The binder covers a surface formed by an exposed strand and two neighbouring helices of its target, a type II toxin-antitoxin system RelE/ParE family toxin from Flavobacteriales. A 65-residue minibinder, it pairs its third strand with the target's strand and lays its own helix against the target's helices.

Target sequence: MPFKIIWTSKSFEDISNIHYYLSEKFSLETANKIIDEIYKAPKTISFLEQFQVDEYRKDCRRIIIRNYKILYHSIENEIYIVRVFNTFQHPIKSL

Starting binder: NNEEKEEIDLGKGMSMVIPVNAVDRGDLPGVYFRANAKSSTKVFMKALRLFIKLKKLLKKAKAKN

Predicted starting complex, target first:
Amino acid sequence: MPFKIIWTSKSFEDISNIHYYLSEKFSLETANKIIDEIYKAPKTISFLEQFQVDEYRKDCRRIIIRNYKILYHSIENEIYIVRVFNTFQHPIKSL
Amino acid sequence: NNEEKEEIDLGKGMSMVIPVNAVDRGDLPGVYFRANAKSSTKVFMKALRLFIKLKKLLKKAKAKN
């Protein structure tokens, strides 16, 4: 059976900010399309270790779609989406 | 560790789960959205609009003291 997916309040804050930014910068149609892609991406998870562990949040795995990173972890076989952010806006350690 | 929560059915395989005291505390960190595999982006956008309304209401409540 497919995993149950839990969207945390923090992930919804992230998504609301992304939707607002894309709506203002481009269009409502673009914002809706990209949010659709972000929402559908975790539905492709078919086993818990499918995506790589995040380089910075070692307690999470990550899905990369467009310029966005979707962070998730599992608790009791449920998938928790904890963050969604633009990789160009992520605070990046100077490498 | 109070686990009392209310689940509000949004239809089409999605629900919002809210701690009973979230409104009294004026916070949303304990709120989350549960989605099964059949839930659509349409109900997800409804949930997002509901979440935005809740944030606005809580922000107003804090401003009034």

All structures here are computed, and each effect on binding is a judgement drawn from the predicted interface, not a measurement. Each step alters the parent sequence, meaning the best design so far, and is compared with it.

## Step 1: F51N

What happens to binding if we go with F51N? It is predicted to weaken. In the binder's helix, Phe51 lies against the target's Ser9, Phe12 and Glu13. Small, polar asparagine probably cannot cover that patch, though the variant yields no reliable bound structure to inspect. Phe51 stays.

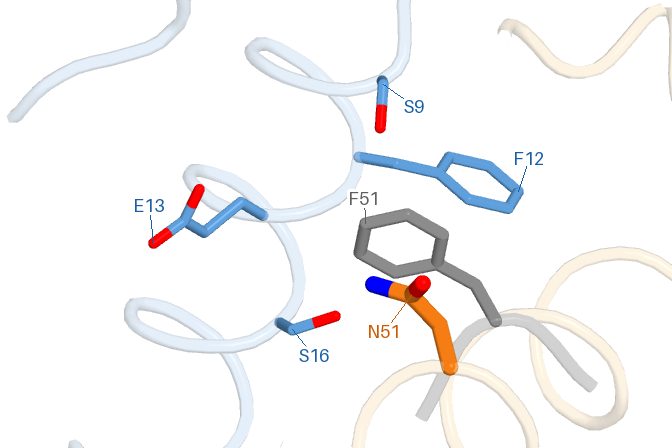
F51N beside target Ser9, Phe12 and Glu13, with the old side chain gray, the new one orange and target residues blue. Each close-up shows one of several predicted models, with close polar atoms joined by dashes; a bond that most other predictions lack is treated as absent in the text.

## Step 2: T41W+M45T

What happens to binding in the T41W+M45T variant? It likely goes down, and both substitutions are dropped. On the binder's helix, Thr41 hydrogen-bonds to target Asp36, while Met45 rests on target His19 and Ile35. The variant cannot be placed with confidence, so crowding at 41, lost reach at 45, or both could be responsible.

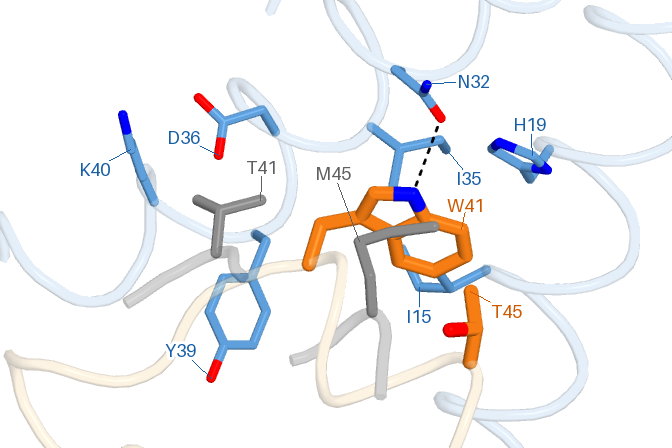
T41W+M45T near target His19, Ile35 and Asp36.

## Step 3: F33I

Does F33I weaken binding? No, predicted binding looks about the same. Like phenylalanine, isoleucine in this strand position pairs its backbone with target Trp7 and touches target Phe12, suggesting that another hydrophobic side chain can serve. Binder Lys55 trades packing for a salt bridge with target Glu13, but the parent sequence stands.

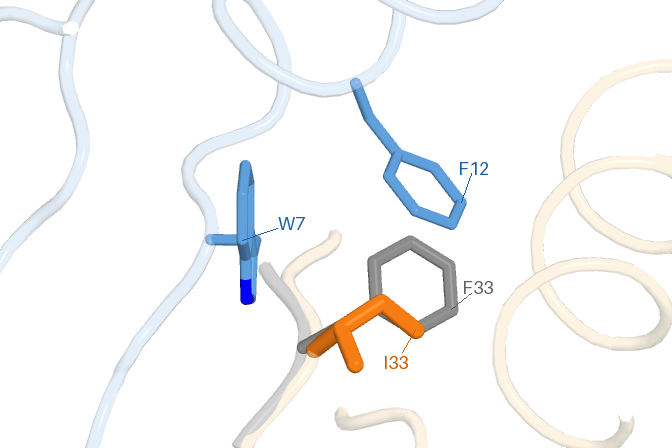
F33I beside target Trp7 and Phe12.

## Step 4: F44P

If F44P were the only difference from the parent sequence, would binding remain the same? No, it is expected to decrease. Binder Phe44 nestles among the target's Trp7, Phe12, Ile15, Ile35 and Tyr39. Proline probably leaves this hydrophobic pocket unfilled and disturbs the binder's helix. No dependable complex emerges, and Phe44 stays.

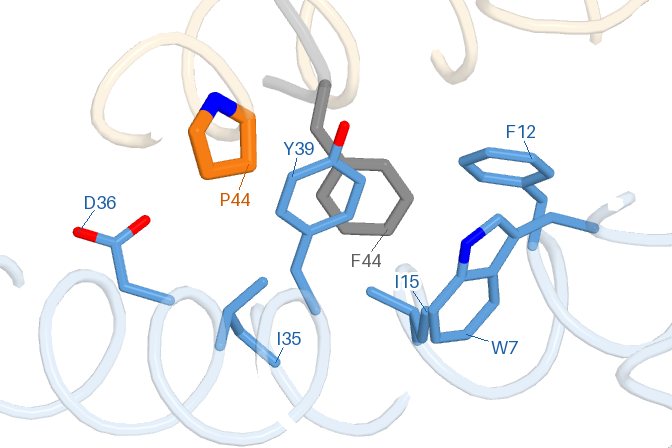
F44P among target Trp7, Phe12, Ile15, Ile35 and Tyr39.

## Step 5: P29S

Is P29S worth pursuing? Yes, it is predicted to bind far better and becomes the parent sequence. Either residue in this binder loop makes a backbone hydrogen bond to target Ser9, so local contacts do not explain the gain. Binder Lys55 adds a salt bridge to target Glu13, but that also appears in step 3 without benefit. Perhaps removing proline's rigid ring lets the loop settle.

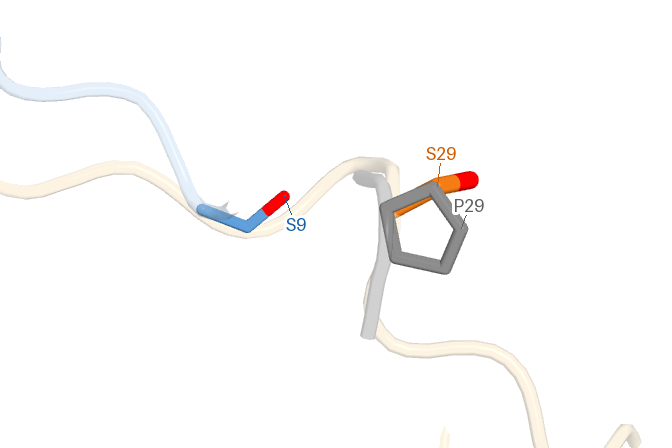
P29S beside target Ser9.

## Step 6: A35S+S40T+F51Y

Is A35S+S40T+F51Y likely to gain or lose affinity? Likely neither, so the parent sequence is retained. In the binder's strand, Ser35 adds a hydrogen bond to the backbone of target Ile5. Binder Tyr51 preserves the ring's packing and hydrogen-bonds to target Glu13, while loop position 40 still only grazes target Tyr39. New hydrogen bonds may merely repay the cost of displacing water.

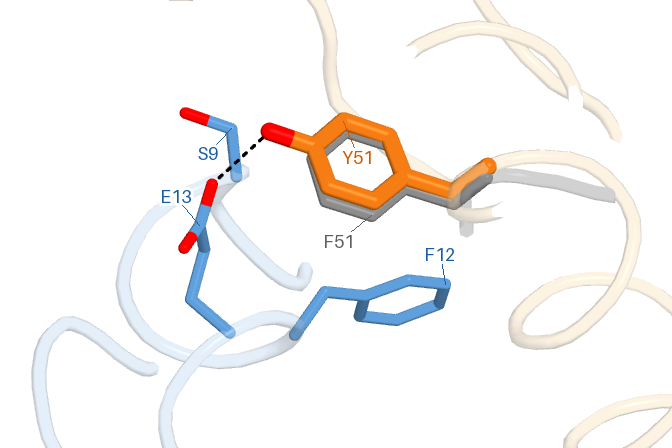
F51Y against target Ser9, Phe12 and Glu13.

## Step 7: F51Q

What happens if we choose F51Q? Modelled binding gets weaker, and Phe51 stays. Glutamine hydrogen-bonds to target Ser9 but, of the ring's three packing partners, keeps only Phe12. Binder Ser29 and Ile52 also lose their respective contacts with target Ser9 and Ser16. As with asparagine, an amide seems a poor replacement for a broad ring.

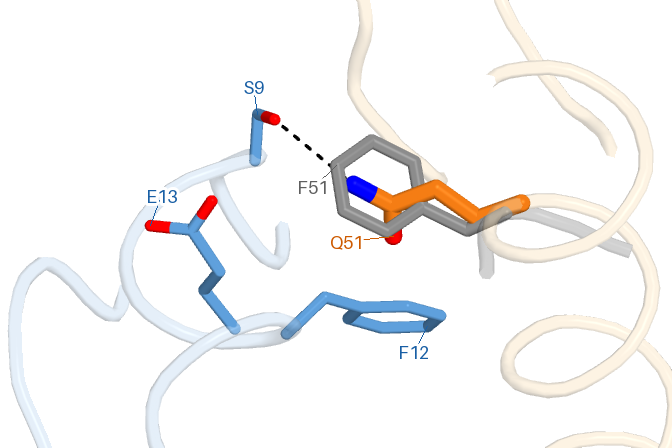
F51Q beside target Ser9, Phe12 and Glu13.

## Step 8: A35S+S40T+K55M

How does binding change in the A35S+S40T+K55M variant? It is predicted to go up, and all three substitutions carry forward. Binder Ser35 again adds a bond to target Ile5, and Met55 in the helix touches target Glu13 without lysine's salt bridge. Target Tyr39 loses contact with binder Met14 but gains backbone hydrogen bonds from binder Ser39 and Thr40, plus packing from Thr41. Step 6 shares two substitutions but also alters position 51, so none can take sole credit.

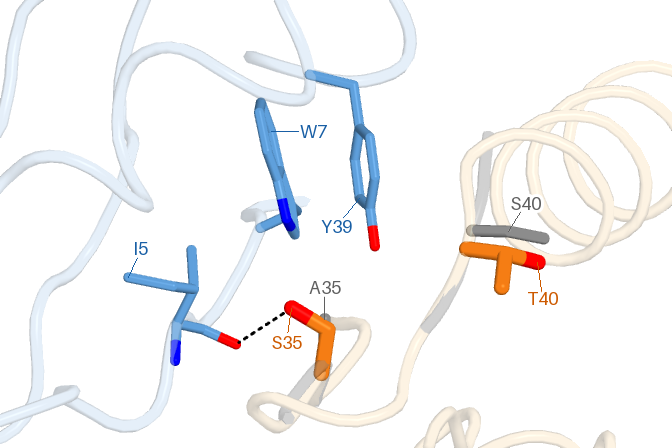
A35S+S40T near target Ile5, Trp7 and Tyr39.

## Step 9: F51W

Does F51W weaken binding? No, it strengthens predicted binding and joins the parent sequence. Tryptophan keeps contact with target Phe12 and Glu13, though not Ser9 in this model, and its larger ring may cover them more fully. Elsewhere, binder Ser35 gains a hydrogen bond to target Trp7, while binder Arg34 loses both a salt bridge to target Glu78 and a repulsive approach to target Lys4.

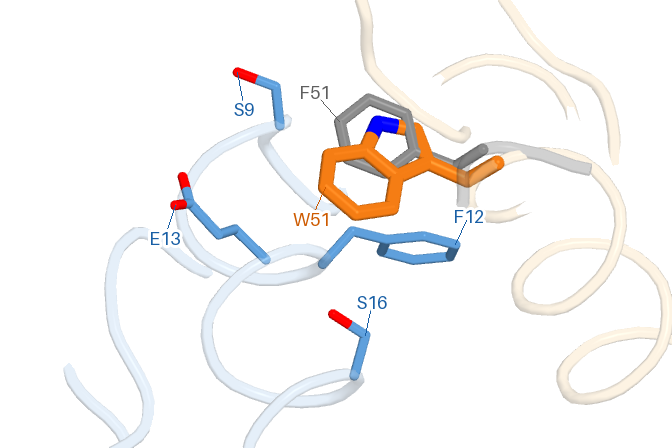
F51W near target Ser9, Phe12, Glu13 and Ser16.

## Step 10: S35A

With S35A as the only difference, would binding remain the same? No, it is expected to decrease, so the parent sequence holds. Alanine preserves backbone pairing with target Ile5 but lacks the hydroxyl that bonds to target Ile5 and Trp7. Those bonds may help in this particular sequence.

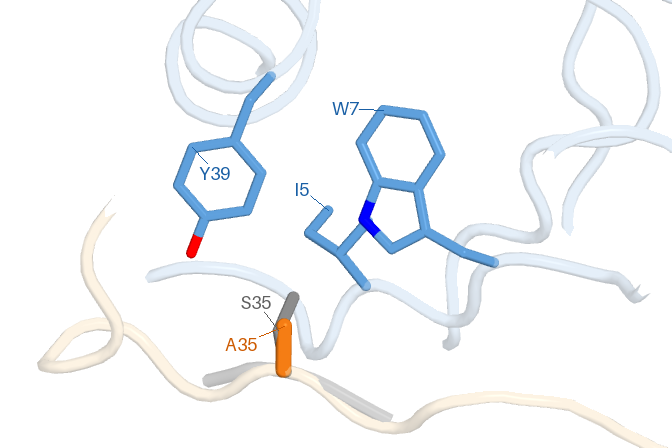
S35A beside target Ile5, Trp7 and Tyr39.

## Step 11: S35A+L58A

Is S35A+L58A worth pursuing? Yes, it is predicted to bind better, and both substitutions are kept. The same hydroxyl bonds disappear, and binder Arg34 again approaches target Lys4. Since S35A alone fares worse, the gain points to L58A, at least alongside Ala35. Neither leucine nor alanine at this helix position steadily touches the target, so the contacts offer no explanation.

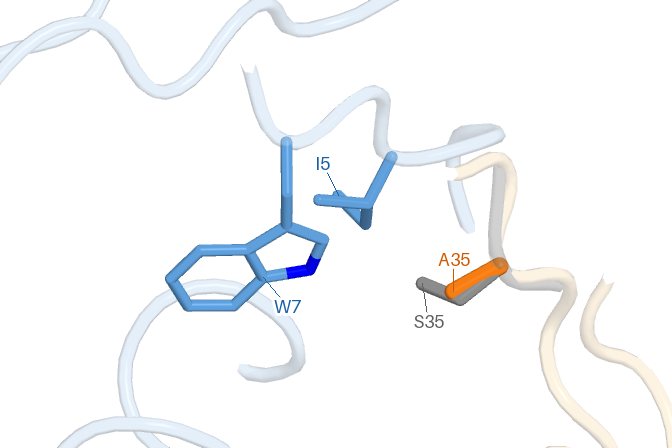
S35A beside target Ile5 and Trp7.

## Step 12: S39D+M45Y+A47I

What happens if we go with S39D+M45Y+A47I? Predicted binding gets far weaker, and the set is dropped. In the parent sequence, loop residue Ser39 hydrogen-bonds to target Tyr39 and Lys43, Met45 meets target His19 and Ile35, and Ala47 abuts target Phe12. Added charge or bulk could disrupt these fits, but there is no trustworthy complex, and the three effects cannot be separated.

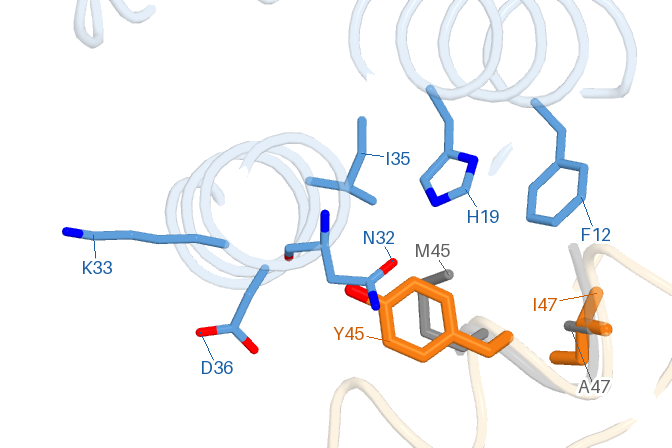
M45Y+A47I near target Phe12, His19 and Ile35.

## Step 13: F33Q

What happens to binding in the F33Q variant? It is predicted to fall sharply, so Phe33 stays. Glutamine retains the backbone bond to target Trp7 and still touches target Phe12, but a polar amide probably suits that ring poorly. Binder Arg34 also loses contact with target Ile6, and binder Ser39 and Thr40 lose their backbone bonds to target Tyr39, although binder Met14 regains contact there.

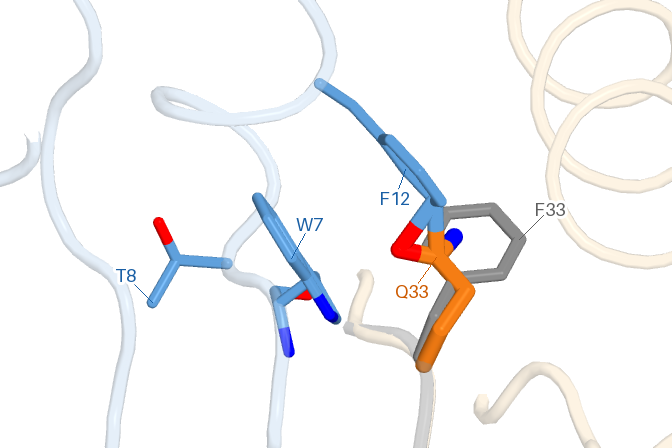
F33Q beside target Trp7, Thr8 and Phe12.

## Step 14: A35S+N36D+W51F

Should A35S+N36D+W51F gain or lose affinity? Probably neither; computed affinity holds, as does the parent sequence. Both rings at binder position 51 here contact target Ser9, Phe12 and Glu13, and loop position 36 only brushes target Lys43 either way. Binder Ser35 and Leu28 gain hydrogen bonds to target Trp7 and Ser9, respectively. These might offset the smaller ring.

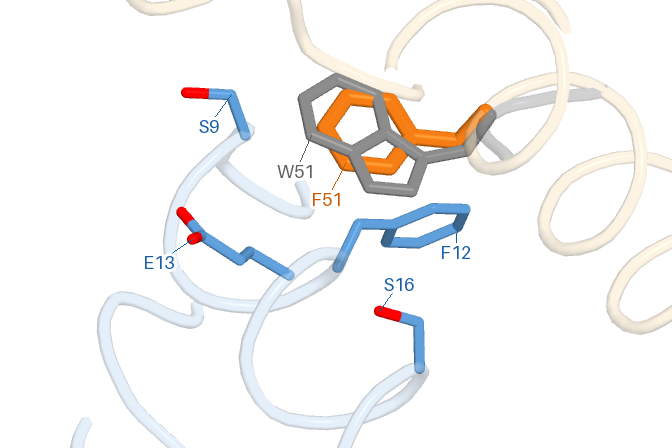
W51F near target Ser9, Phe12, Glu13 and Ser16.

## Step 15: R34Y

Does R34Y weaken binding? Yes, it is predicted to, and Arg34 stays. Tyrosine in this strand position lies against target Lys4 and Ile6, removing the repulsion with Lys4 but also the salt bridge to target Glu78. That attraction apparently outweighs the nearby like charge.

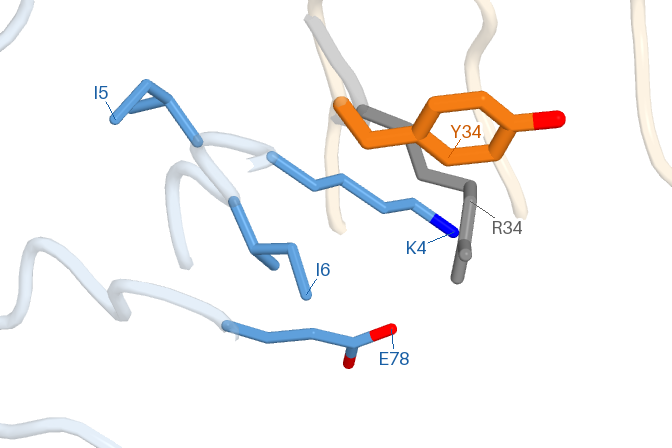
R34Y among target Lys4, Ile6 and Glu78.

## Step 16: F33Y

If F33Y were the only change, would binding stay the same? No, it is expected to decrease, and Phe33 is retained. Contacts with target Trp7 and Phe12 persist, so they do not account for the loss. Taken with isoleucine and glutamine, the result suggests that this site dislikes polar groups, even a single hydroxyl.

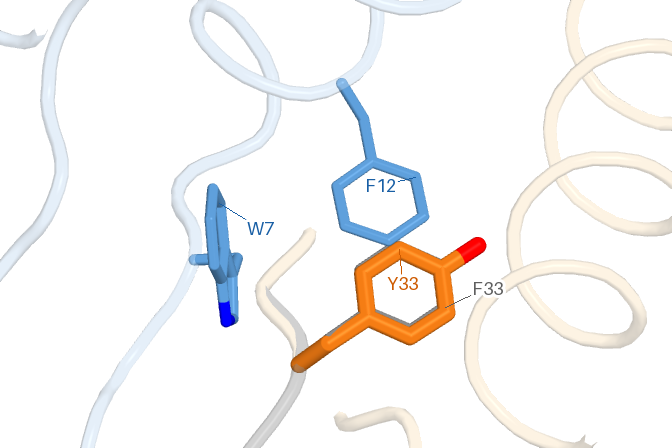
F33Y beside target Trp7 and Phe12.

## Step 17: F33L+F44W+W51V

Is F33L+F44W+W51V worth pursuing? No, it is predicted to bind far worse. All three original binder rings touch target Phe12, and replacing them together leaves no reliable bound arrangement. Tryptophan may overfill the pocket at 44 while valine covers too little at 51, but no single cause is isolated.

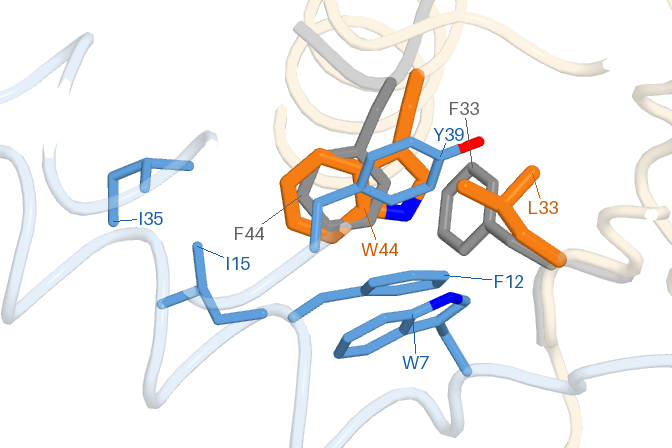
F33L+F44W among target Trp7, Phe12, Ile15, Ile35 and Tyr39.

## Step 18: N36D+W51L+M55K

Is N36D+W51L+M55K likely to gain or lose affinity? It is expected to lose a great deal and is set aside. Binder Leu51 reaches only target Phe12, giving up Ser9 and Glu13. Binder Lys55 restores the salt bridge to target Glu13, and position 36 remains peripheral. Binder Ser29, Ser39 and Thr40 each lose a backbone bond to the target, though Met14 and Ala37 gain contacts. Losing the ring is a plausible but unproven cause.

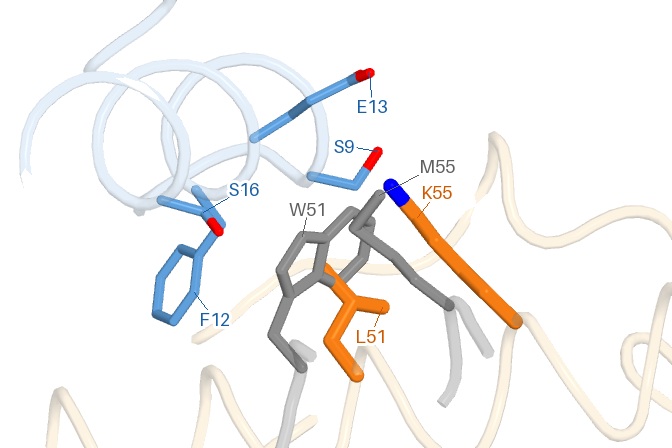
W51L+M55K near target Ser9, Phe12, Glu13 and Ser16.

## Step 19: T41R

What happens to binding if we go with T41R? It is predicted to stay roughly unchanged, so Thr41 remains. Arginine replaces the hydrogen bond to target Asp36 with a salt bridge and keeps the packing. It adds a backbone bond to target Tyr39 while binder Ser39 loses a bond there, apparently an even trade.

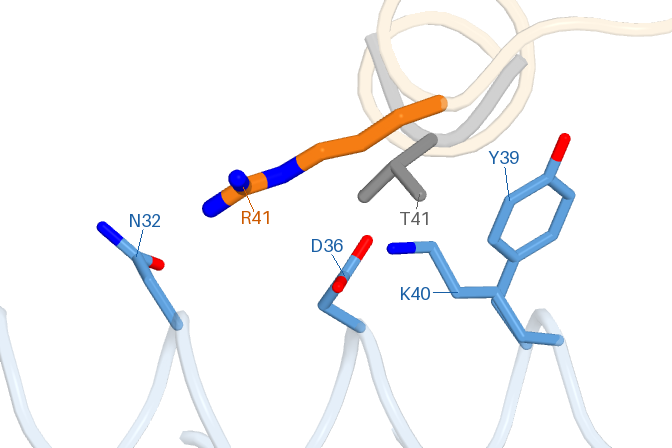
T41R near target Asn32, Asp36, Tyr39 and Lys40.

## What the target wants

The best design comes from step 11. It carries P29S+S40T+F51W+K55M+L58A and is predicted to bind far better than the start.

Final binder: NNEEKEEIDLGKGMSMVIPVNAVDRGDLSGVYFRANAKSTTKVFMKALRLWIKLMKLAKKAKAKN

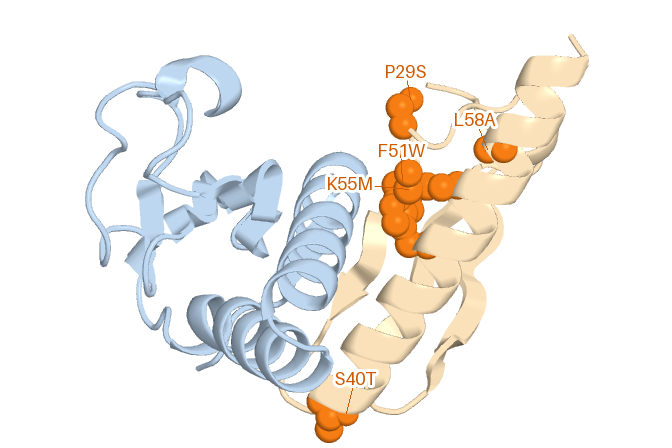
The final complex, with the target pale blue, the binder pale orange and side chains that differ from the start as orange spheres.

The predictions favor a binder whose backbone at positions 31, 33 and 35 pairs with target Ser9, Trp7 and Ile5, and whose hydrophobic side chains surround target Phe12. That means a nonpolar residue at 33, phenylalanine in the pocket at 44, and an aromatic ring, preferably tryptophan, at 51. Binder Met45, Ala47, Leu48 and Ile52 complete this face, though none is varied alone.

Around that core, the predictions favor serine over proline at 29, arginine at 34 near target Glu78, and alanine at 58 for reasons the contacts leave open. Binder Thr40 and Met55 are supported only as part of a group, and position 41 accepts threonine or arginine opposite target Asp36. They disfavor polar groups at 33, proline at 44 and amides at 51, and an extra hydrogen bond or salt bridge does not by itself promise a gain.